# Designing a nanobody against a HisG C-terminal domain

Our target is a bacterial protein annotated as containing the C-terminal domain of HisG, an enzyme of histidine biosynthesis. The site combines an exposed strand, a neighbouring helical patch and several lysines.

The target sequence: MFNSKDKTNNGKETLEGVNLMMHALPEKLPYVLKLLPKTKPARIKKIAGKKWYNILTFCTKKEARRLIPKLKNAGCEDIVEFPAIFHF

The starting nanobody: DVQLVESGGGLVQPGGSLRLSCAASGRSISNHPMGWFRQAPGKAREFVVAILHTGAILDAVSLEGRFTISRDNAKNTVYLQINSLRPEDTAVYYCASGGEGAVSGLERPEEYDYWGQGTLVTVSS

Predicted complex (target, then binder):
């Protein structure tokens, strides 16, 4: 995750971002993509041998809290949030 | 009439980098998915990467990490940055444009209605 550009104010740090990963069917993809943050491009991959797309986006923890219920309502499955900076 | 013109191909050394351009006319790329495909000698055409009208990026599973698509809507141009080039990246690279607002199935060539002539990338061994 990228570093100094996420620090925008008076030296106090905006905190770590999170990764938000989910699955969506092709027919749901237009609705799901409209909900995602525009600050960084979402990354999409077709799941091999399956009808699902895997979607990865990066956002703040606050944004993830707001988005998860909307993503569920749009038909996303298997929504996972994990730290962008922390790798244990 | 929609035209896509690729440029930037050439001979490069292994480990090098190259940026391909695809200038579009007759269609605004801001409303259409744009993709890159490649075809190596004796091989089927292979999906590389696409950028959707939303800015989302569809990556080929097998090619992760070395290919970066970007676009400049003001210039109506799409770019493919290829890093850490390997001899197996030798291919003709094609730019393609899909239907307005299309978001799924873009890993398949039949989802694209306009194609460029291609630009050759050769990576020396």

Numbering runs sequentially along each chain, without an antibody scheme. Every structure and outcome here is a computed prediction, and none has been tested by experiment.

At the start, the binder's CDR2 lies along the target's strand, from A42 to K45, while CDR3 reaches the target's P26, L29, P30, L33 and Y53. Each design mutates the running best and is compared with it. Mutated positions are always the binder's.

## The rim and the CDR2 strand

We begin with G55Y/E111L. G55 only grazes the target's P41, and E111 has no lasting contact. This binder should bind more avidly than the starting design, so both mutations are kept.

Y55 still only grazes P41, and L111 stays clear of the target. Elsewhere, the binder's S104 gains a hydrogen bond to the backbone of the target's P26. Its E107 now rests against the target's Y53 but loses a salt bridge to K46, and its A56 eases off the target's I44. Any benefit looks indirect, and we cannot assign it to either mutation.

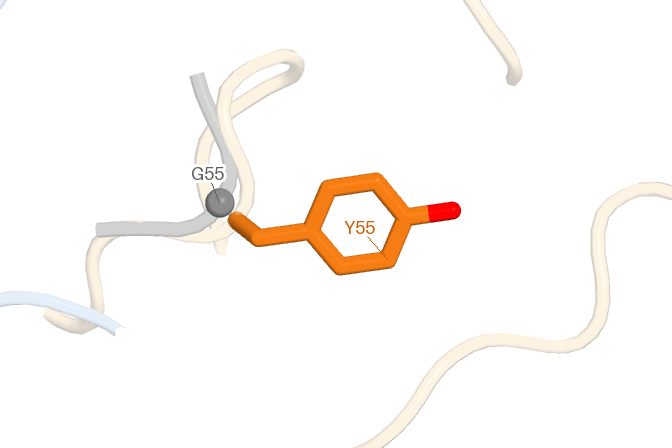
G55Y, with no target residue near enough to draw; close-ups show old side chains in gray, new ones in orange and target residues in blue. These views use one predicted model apiece and draw its polar contacts as dashes; the discussion ignores those that don't recur across predictions.

Next is A56W/I57M. A56 lightly brushes the target's L33, P41, A42 and I44. I57 lies against the target's P41 and R43 and makes backbone hydrogen bonds with A42 and I44. The predicted result is a large loss relative to the running best, and no reliable bound pose emerges. Tryptophan may crowd the strand, while methionine gives up the β-branching that favors an extended backbone.

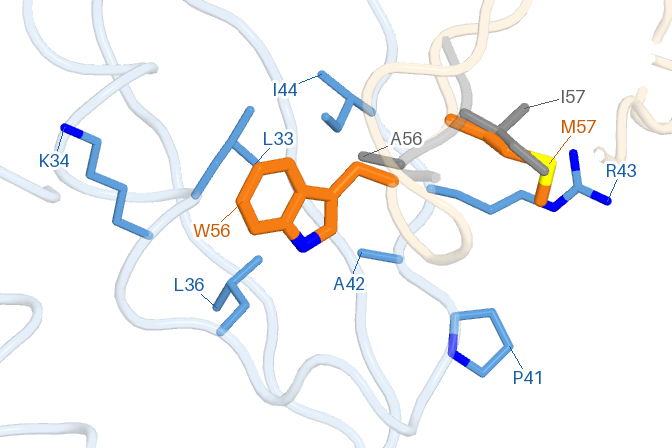
A56W/I57M among the target's L33, P41, A42, R43 and I44.

In L58F/D59S, the leucine sits against the target's I44, K45 and Y53. The aspartate forms salt bridges with the target's R43 and K45 and a backbone hydrogen bond with I44. We flag a possible large loss of affinity, with the placement now uncertain. Serine cannot supply the negative charge, and a rigid ring may fit less well than leucine.

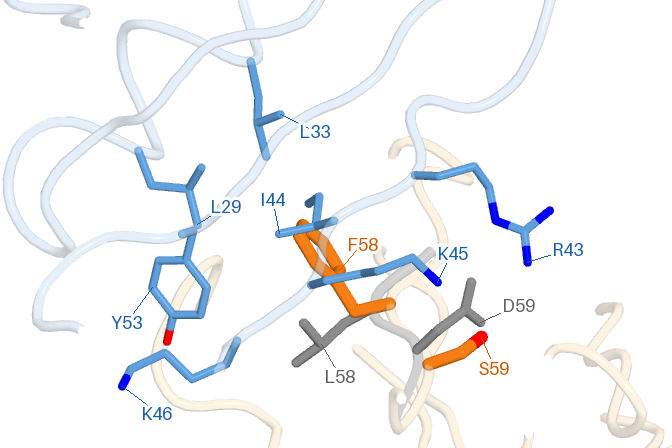
L58F/D59S laid onto the earlier pose, near the target's R43, I44, K45 and Y53.

## CDR3 and the hydrophobic surface

Let's talk about L58D/S104G/L106I. L58 covers the target's I44 and Y53, S104 touches and hydrogen-bonds to its P26, and L106 skims its Y53. The combination is predicted to hurt binding badly, leaving no dependable pose. Even with lysines nearby, aspartate is probably a poor cover for a greasy surface, and glycine may loosen CDR3.

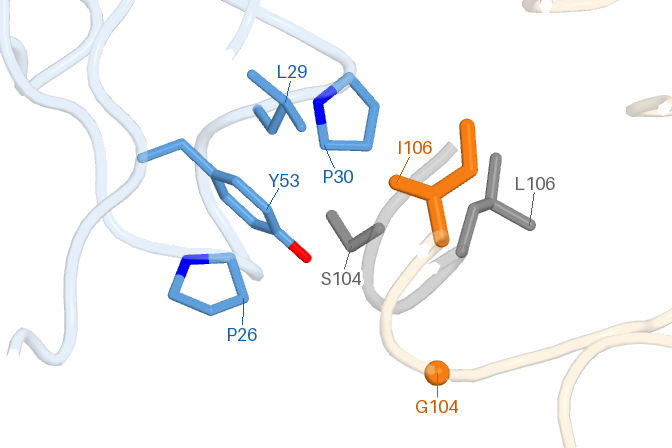
S104G and L106I laid onto the earlier pose, near the target's P26, L29, P30 and Y53.

V103P/L106I changes the valine resting on the target's L29 and P30, along with that same peripheral leucine. This binder should bind far less avidly than the running best, and its position is unresolved. Proline may bend the loop away from the helix, though L106I could also contribute.

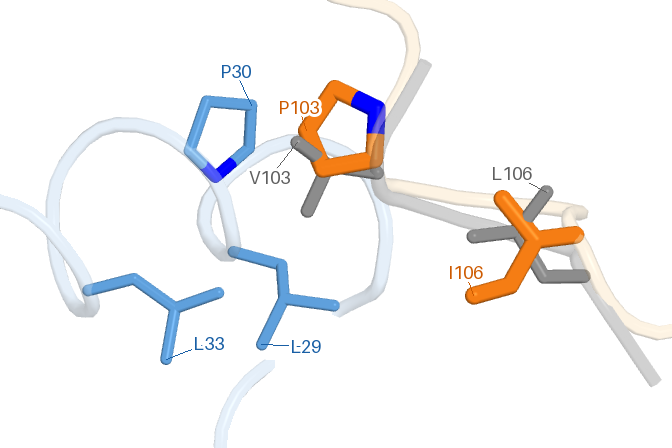
V103P/L106I beside the target's L29, P30 and L33.

Now take L52I/L58F/E107D. L52 is only just in reach of the target's L33 and I44, and L58 sits on its strand. E107 leans on the target's K46 and Y53, hydrogen-bonding to the tyrosine. The computed result is a steep loss, without a convincing complex. These swaps preserve chemical class but alter shape, and the shorter aspartate may fall short of Y53.

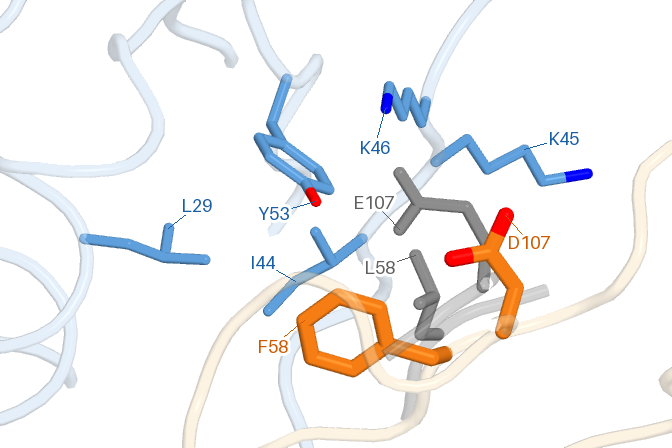
L58F and E107D near the target's I44, K45, K46 and Y53.

I57V/D59P replaces the residues whose backbones pair with the target's A42 and I44. The flag here is a possible major drop in affinity, and no pose can be trusted. Proline has neither a backbone NH nor a charge, so it could upset both strand pairing and salt bridges. Valine also offers the target's P41 less surface.

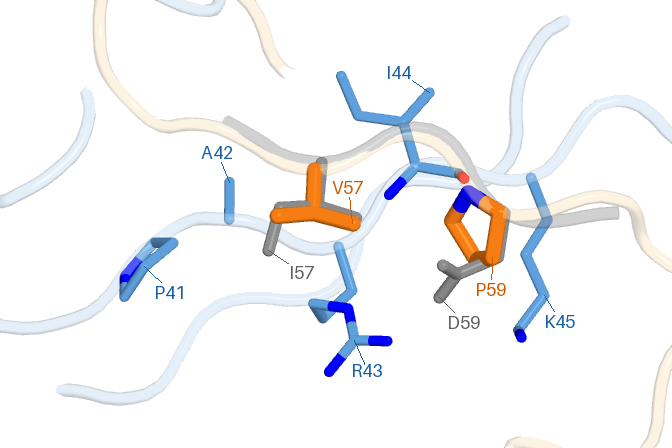
I57V/D59P laid onto the earlier pose, along the target's P41 to K45.

Consider L58M/V103W, which changes the leucine on the target's I44, K45 and Y53 and the valine on its L29 and P30. It is expected to weaken binding greatly, and the binder finds no clear seat. Both replacements are hydrophobic, so shape is a likelier problem than polarity, with tryptophan perhaps too large beside the helix.

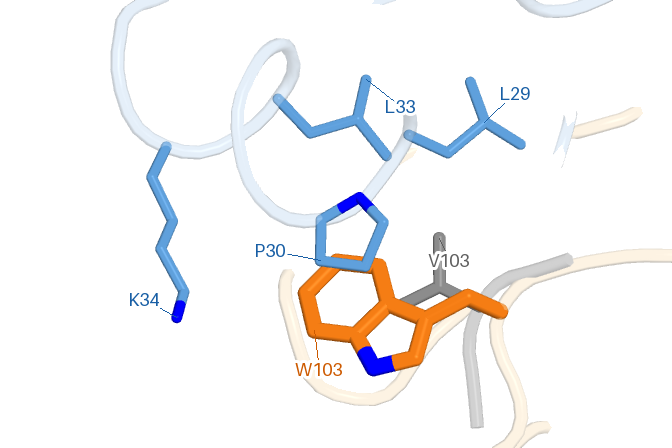
V103W near the target's L29, P30, L33 and K34.

## The loops around the strand pairing

I29V/G101N changes the binder's I29 in CDR1 and G101 in CDR3, neither of which steadily touches the target. This binder should bind more avidly than the running best, and both mutations go forward. The new residues make no lasting contact either, but the binder's A56 now settles against the target's L33. The loops may sit a little differently, although the contacts do not tell us why.

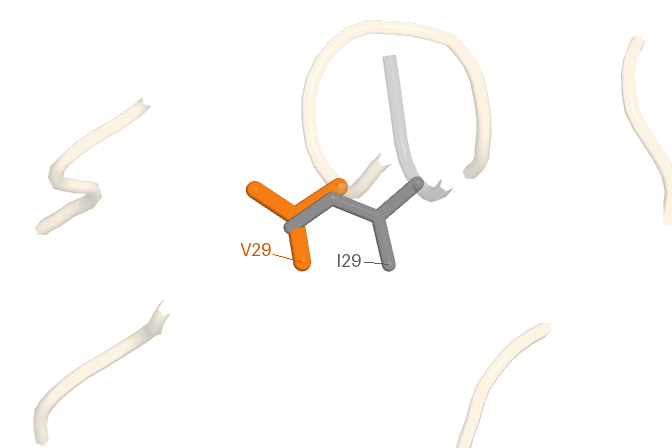
I29V, with no target residue close enough to show.

L58Y/E107M alters the residues flanking the target's Y53: the leucine packed against it and the glutamate hydrogen-bonded to it. We get a large predicted loss and no credible pose. Methionine is unlikely to replace that hydrogen bond or suit the target's K46 as an acid does, and tyrosine may crowd the strand.

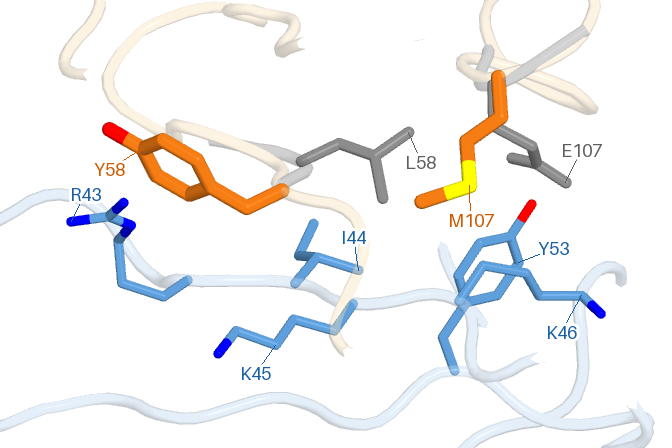
L58Y/E107M laid onto the earlier pose, near the target's I44, K45, K46 and Y53.

Then comes D59K/G105Y. In the running best, D59 forms a salt bridge with the target's R43 and rests on its K45, while the backbone of G105 hydrogen-bonds to its Y53. We flag a possible severe loss of affinity, with no settled pose. Placing lysine beside the target's arginine and lysine probably turns attraction into repulsion. This design alone cannot tell us what the tyrosine does.

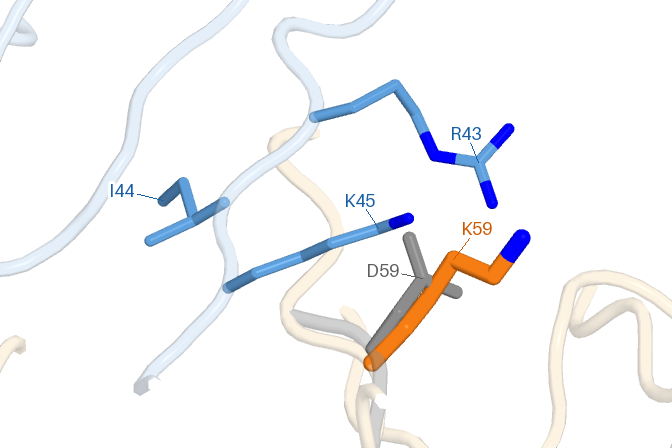
D59K laid onto the earlier pose, facing the target's R43, I44 and K45.

Let's look at L52G/A56P. L52 grazes the target's L33 and I44, and A56 nestles against both. The pair is predicted to hurt binding greatly, and the complex is poorly defined. Glycine may remove support from CDR2, while proline constrains the backbone just before it pairs with the target.

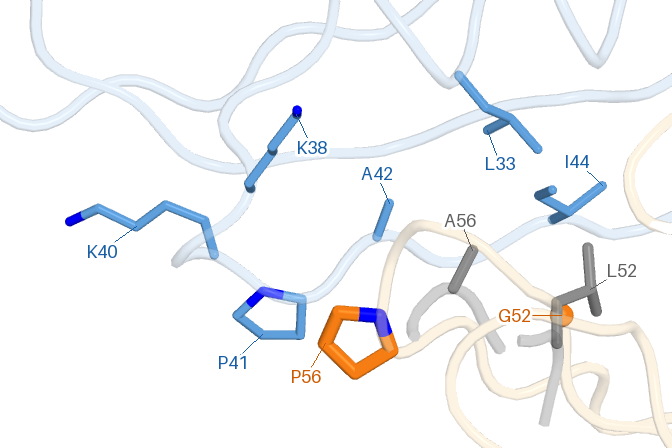
L52G/A56P near the target's L33, P41, A42 and I44.

I57M/L58M/S104G replaces the branched side chains along the target's strand and the serine at its P26. The binder should bind much less avidly than the running best, and it cannot be placed with confidence. All these changes add flexibility, which may make the bound shape harder to hold.

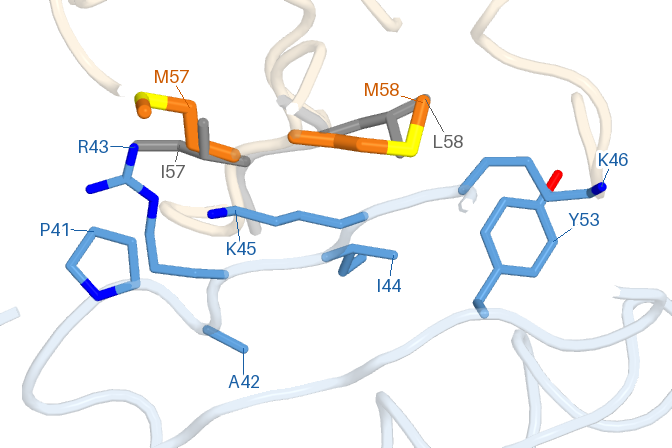
I57M and L58M laid onto the earlier pose, beside the target's P41 to K46 and Y53.

## Around the target's Y53 and P41

With L58K/G105N, we change the leucine against the target's I44, K45 and Y53 and the glycine whose backbone bonds to Y53. The modelled result is a heavy loss, with no reliable docking arrangement. Lysine brings positive charge near the target's K45 and K46, a plausible cause, though the asparagine's part is unknown.

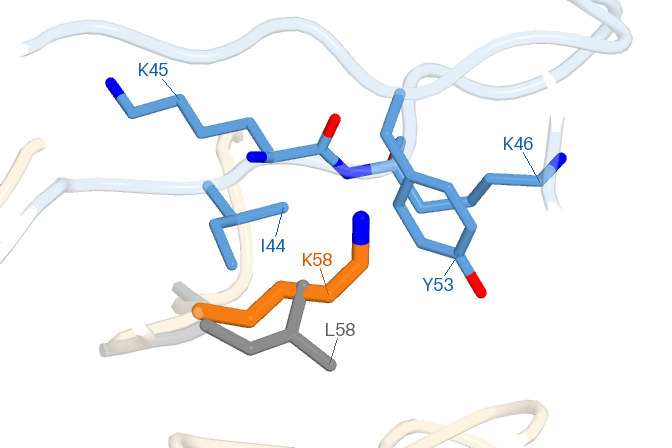
L58K laid onto the earlier pose, near the target's I44, K45, K46 and Y53.

I57T/G105Q changes the isoleucine on the target's P41 and R43, together with the same glycine. Again we flag a possible large affinity loss and an uncertain pose. Threonine keeps the branching but is smaller and more polar, so branching alone may be insufficient. Glutamine could share the blame.

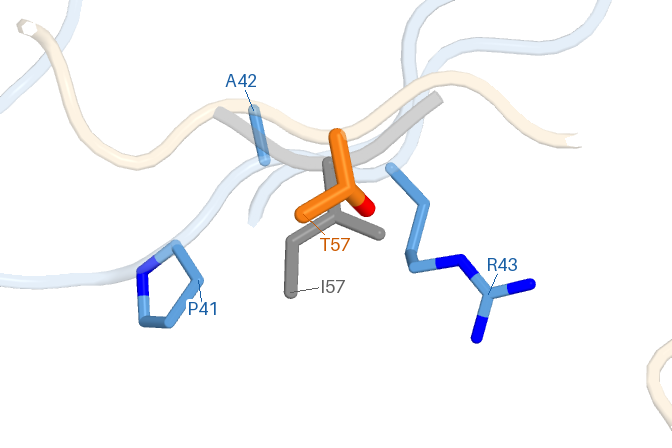
I57T beside the target's P41, A42 and R43.

Let's talk about P33A/G99P/G105Y. The binder's P33 and G99 have no steady partner on the target, and G105 has its backbone bond to the target's Y53. This set is predicted to help binding, and it becomes the running best.

Y105 keeps the backbone bond and adds packing against the target's P26, a natural partner for an aromatic ring. The binder's Y55 now leans on the target's K40. A33 and P99 remain out of contact but may reshape the loops, so the tyrosine cannot take sole credit. Its presence here does point to D59K as the likelier trouble in D59K/G105Y.

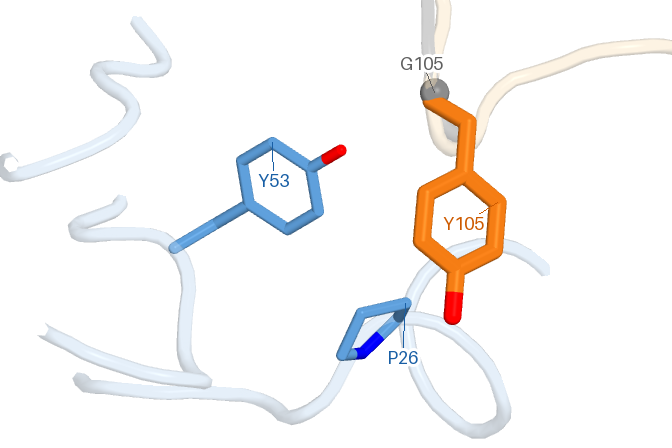
G105Y beside the target's P26 and Y53.

A56K/L58F/Y105S changes the alanine against the target's L33 and I44, the leucine on its strand, and the tyrosine on its P26. This binder should bind far less avidly than the running best, and no firm pose appears. A long, charged side chain probably suits the alanine's hydrophobic niche poorly, and serine gives up the ring's packing.

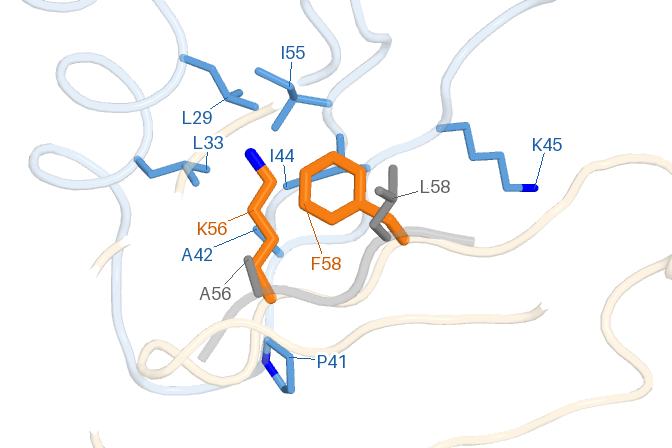
A56K and L58F laid onto the earlier pose, near the target's L29, L33, I44 and K45.

A33P/Y55G/N101G restores three starting residues. Y55 rests on the target's K40 and P41, while A33 and N101 have no lasting contact. The predicted result is a large loss relative to the running best.

The pose shifts, and G55 merely brushes the target's P41. The binder's A56 loses its packing on the target's L33 and I44, and its I57 comes off P41. Since Y105 is still present, that tyrosine seems insufficient to hold the arrangement, although we cannot say which reversion matters most.

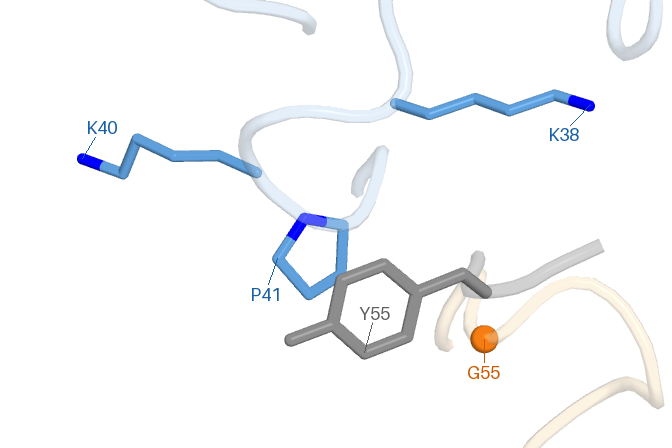
Y55G near the target's K38, K40 and P41.

L58Y/S104G replaces the leucine on the target's I44, K45 and Y53 and the serine bonded to the backbone of its P26. The flag is a possible large loss of affinity, with no trustworthy pose. Crowding at the strand and a looser CDR3 are both plausible, and this pair does not separate them.

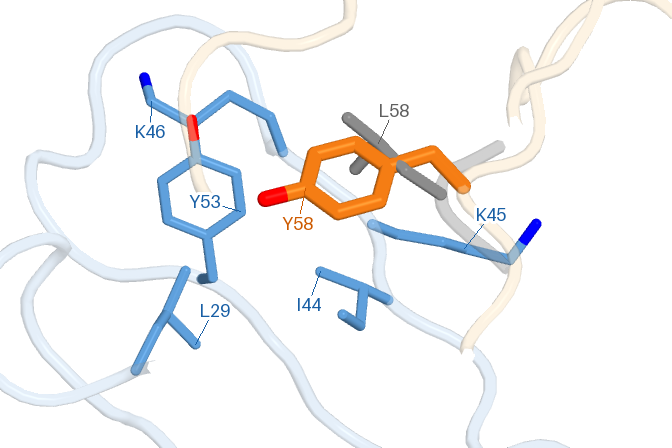
L58Y laid onto the earlier pose, near the target's L29, I44, K45, K46 and Y53.

## The interface as a whole

The overall best carries I29V/P33A/G55Y/G99P/G101N/G105Y/E111L. It is predicted to bind far better than the start, with moderate confidence in the modelled interface.

Its sequence: DVQLVESGGGLVQPGGSLRLSCAASGRSVSNHAMGWFRQAPGKAREFVVAILHTYAILDAVSLEGRFTISRDNAKNTVYLQINSLRPEDTAVYYCASGPENAVSYLERPELYDYWGQGTLVTVSS

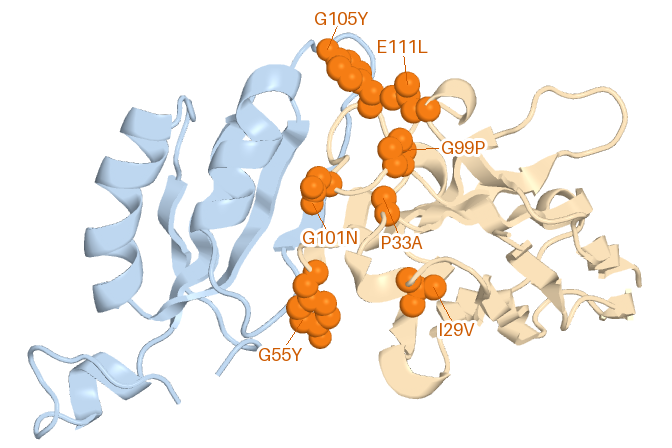
The final complex, with the target pale blue, the binder pale orange and side chains that differ from the start shown as orange spheres.

So what does this target want? The predictions favor a CDR2 whose backbone pairs with the target's A42 and I44. Along it, they favor small A56 against the target's L33 and I44, branched hydrophobic I57 on P41 and R43, and L58 on I44, K45 and Y53. Acidic D59 meets the target's R43, and the framework's V61 rests on K45.

In CDR3, they favor compact V103 on the target's L29 and P30, S104 hydrogen-bonded to the backbone of P26, and E107 reaching Y53. At the edges, the binder's Y55 and Y105 add aromatic packing on the target's K40 and P41, and on its P26, respectively. Residues outside the contact surface are also worth varying, since every predicted gain includes some.

The predictions disfavor positive charge facing the target's strand, prolines at the binder's core contacts, bulky rings at positions 56, 58 and 103, and glycine at 104. Every design that replaces L58 fares much worse, even with similar chemistry. Because mutations always come in groups, these preferences are inferences, but together they favor preserving the core and building around it.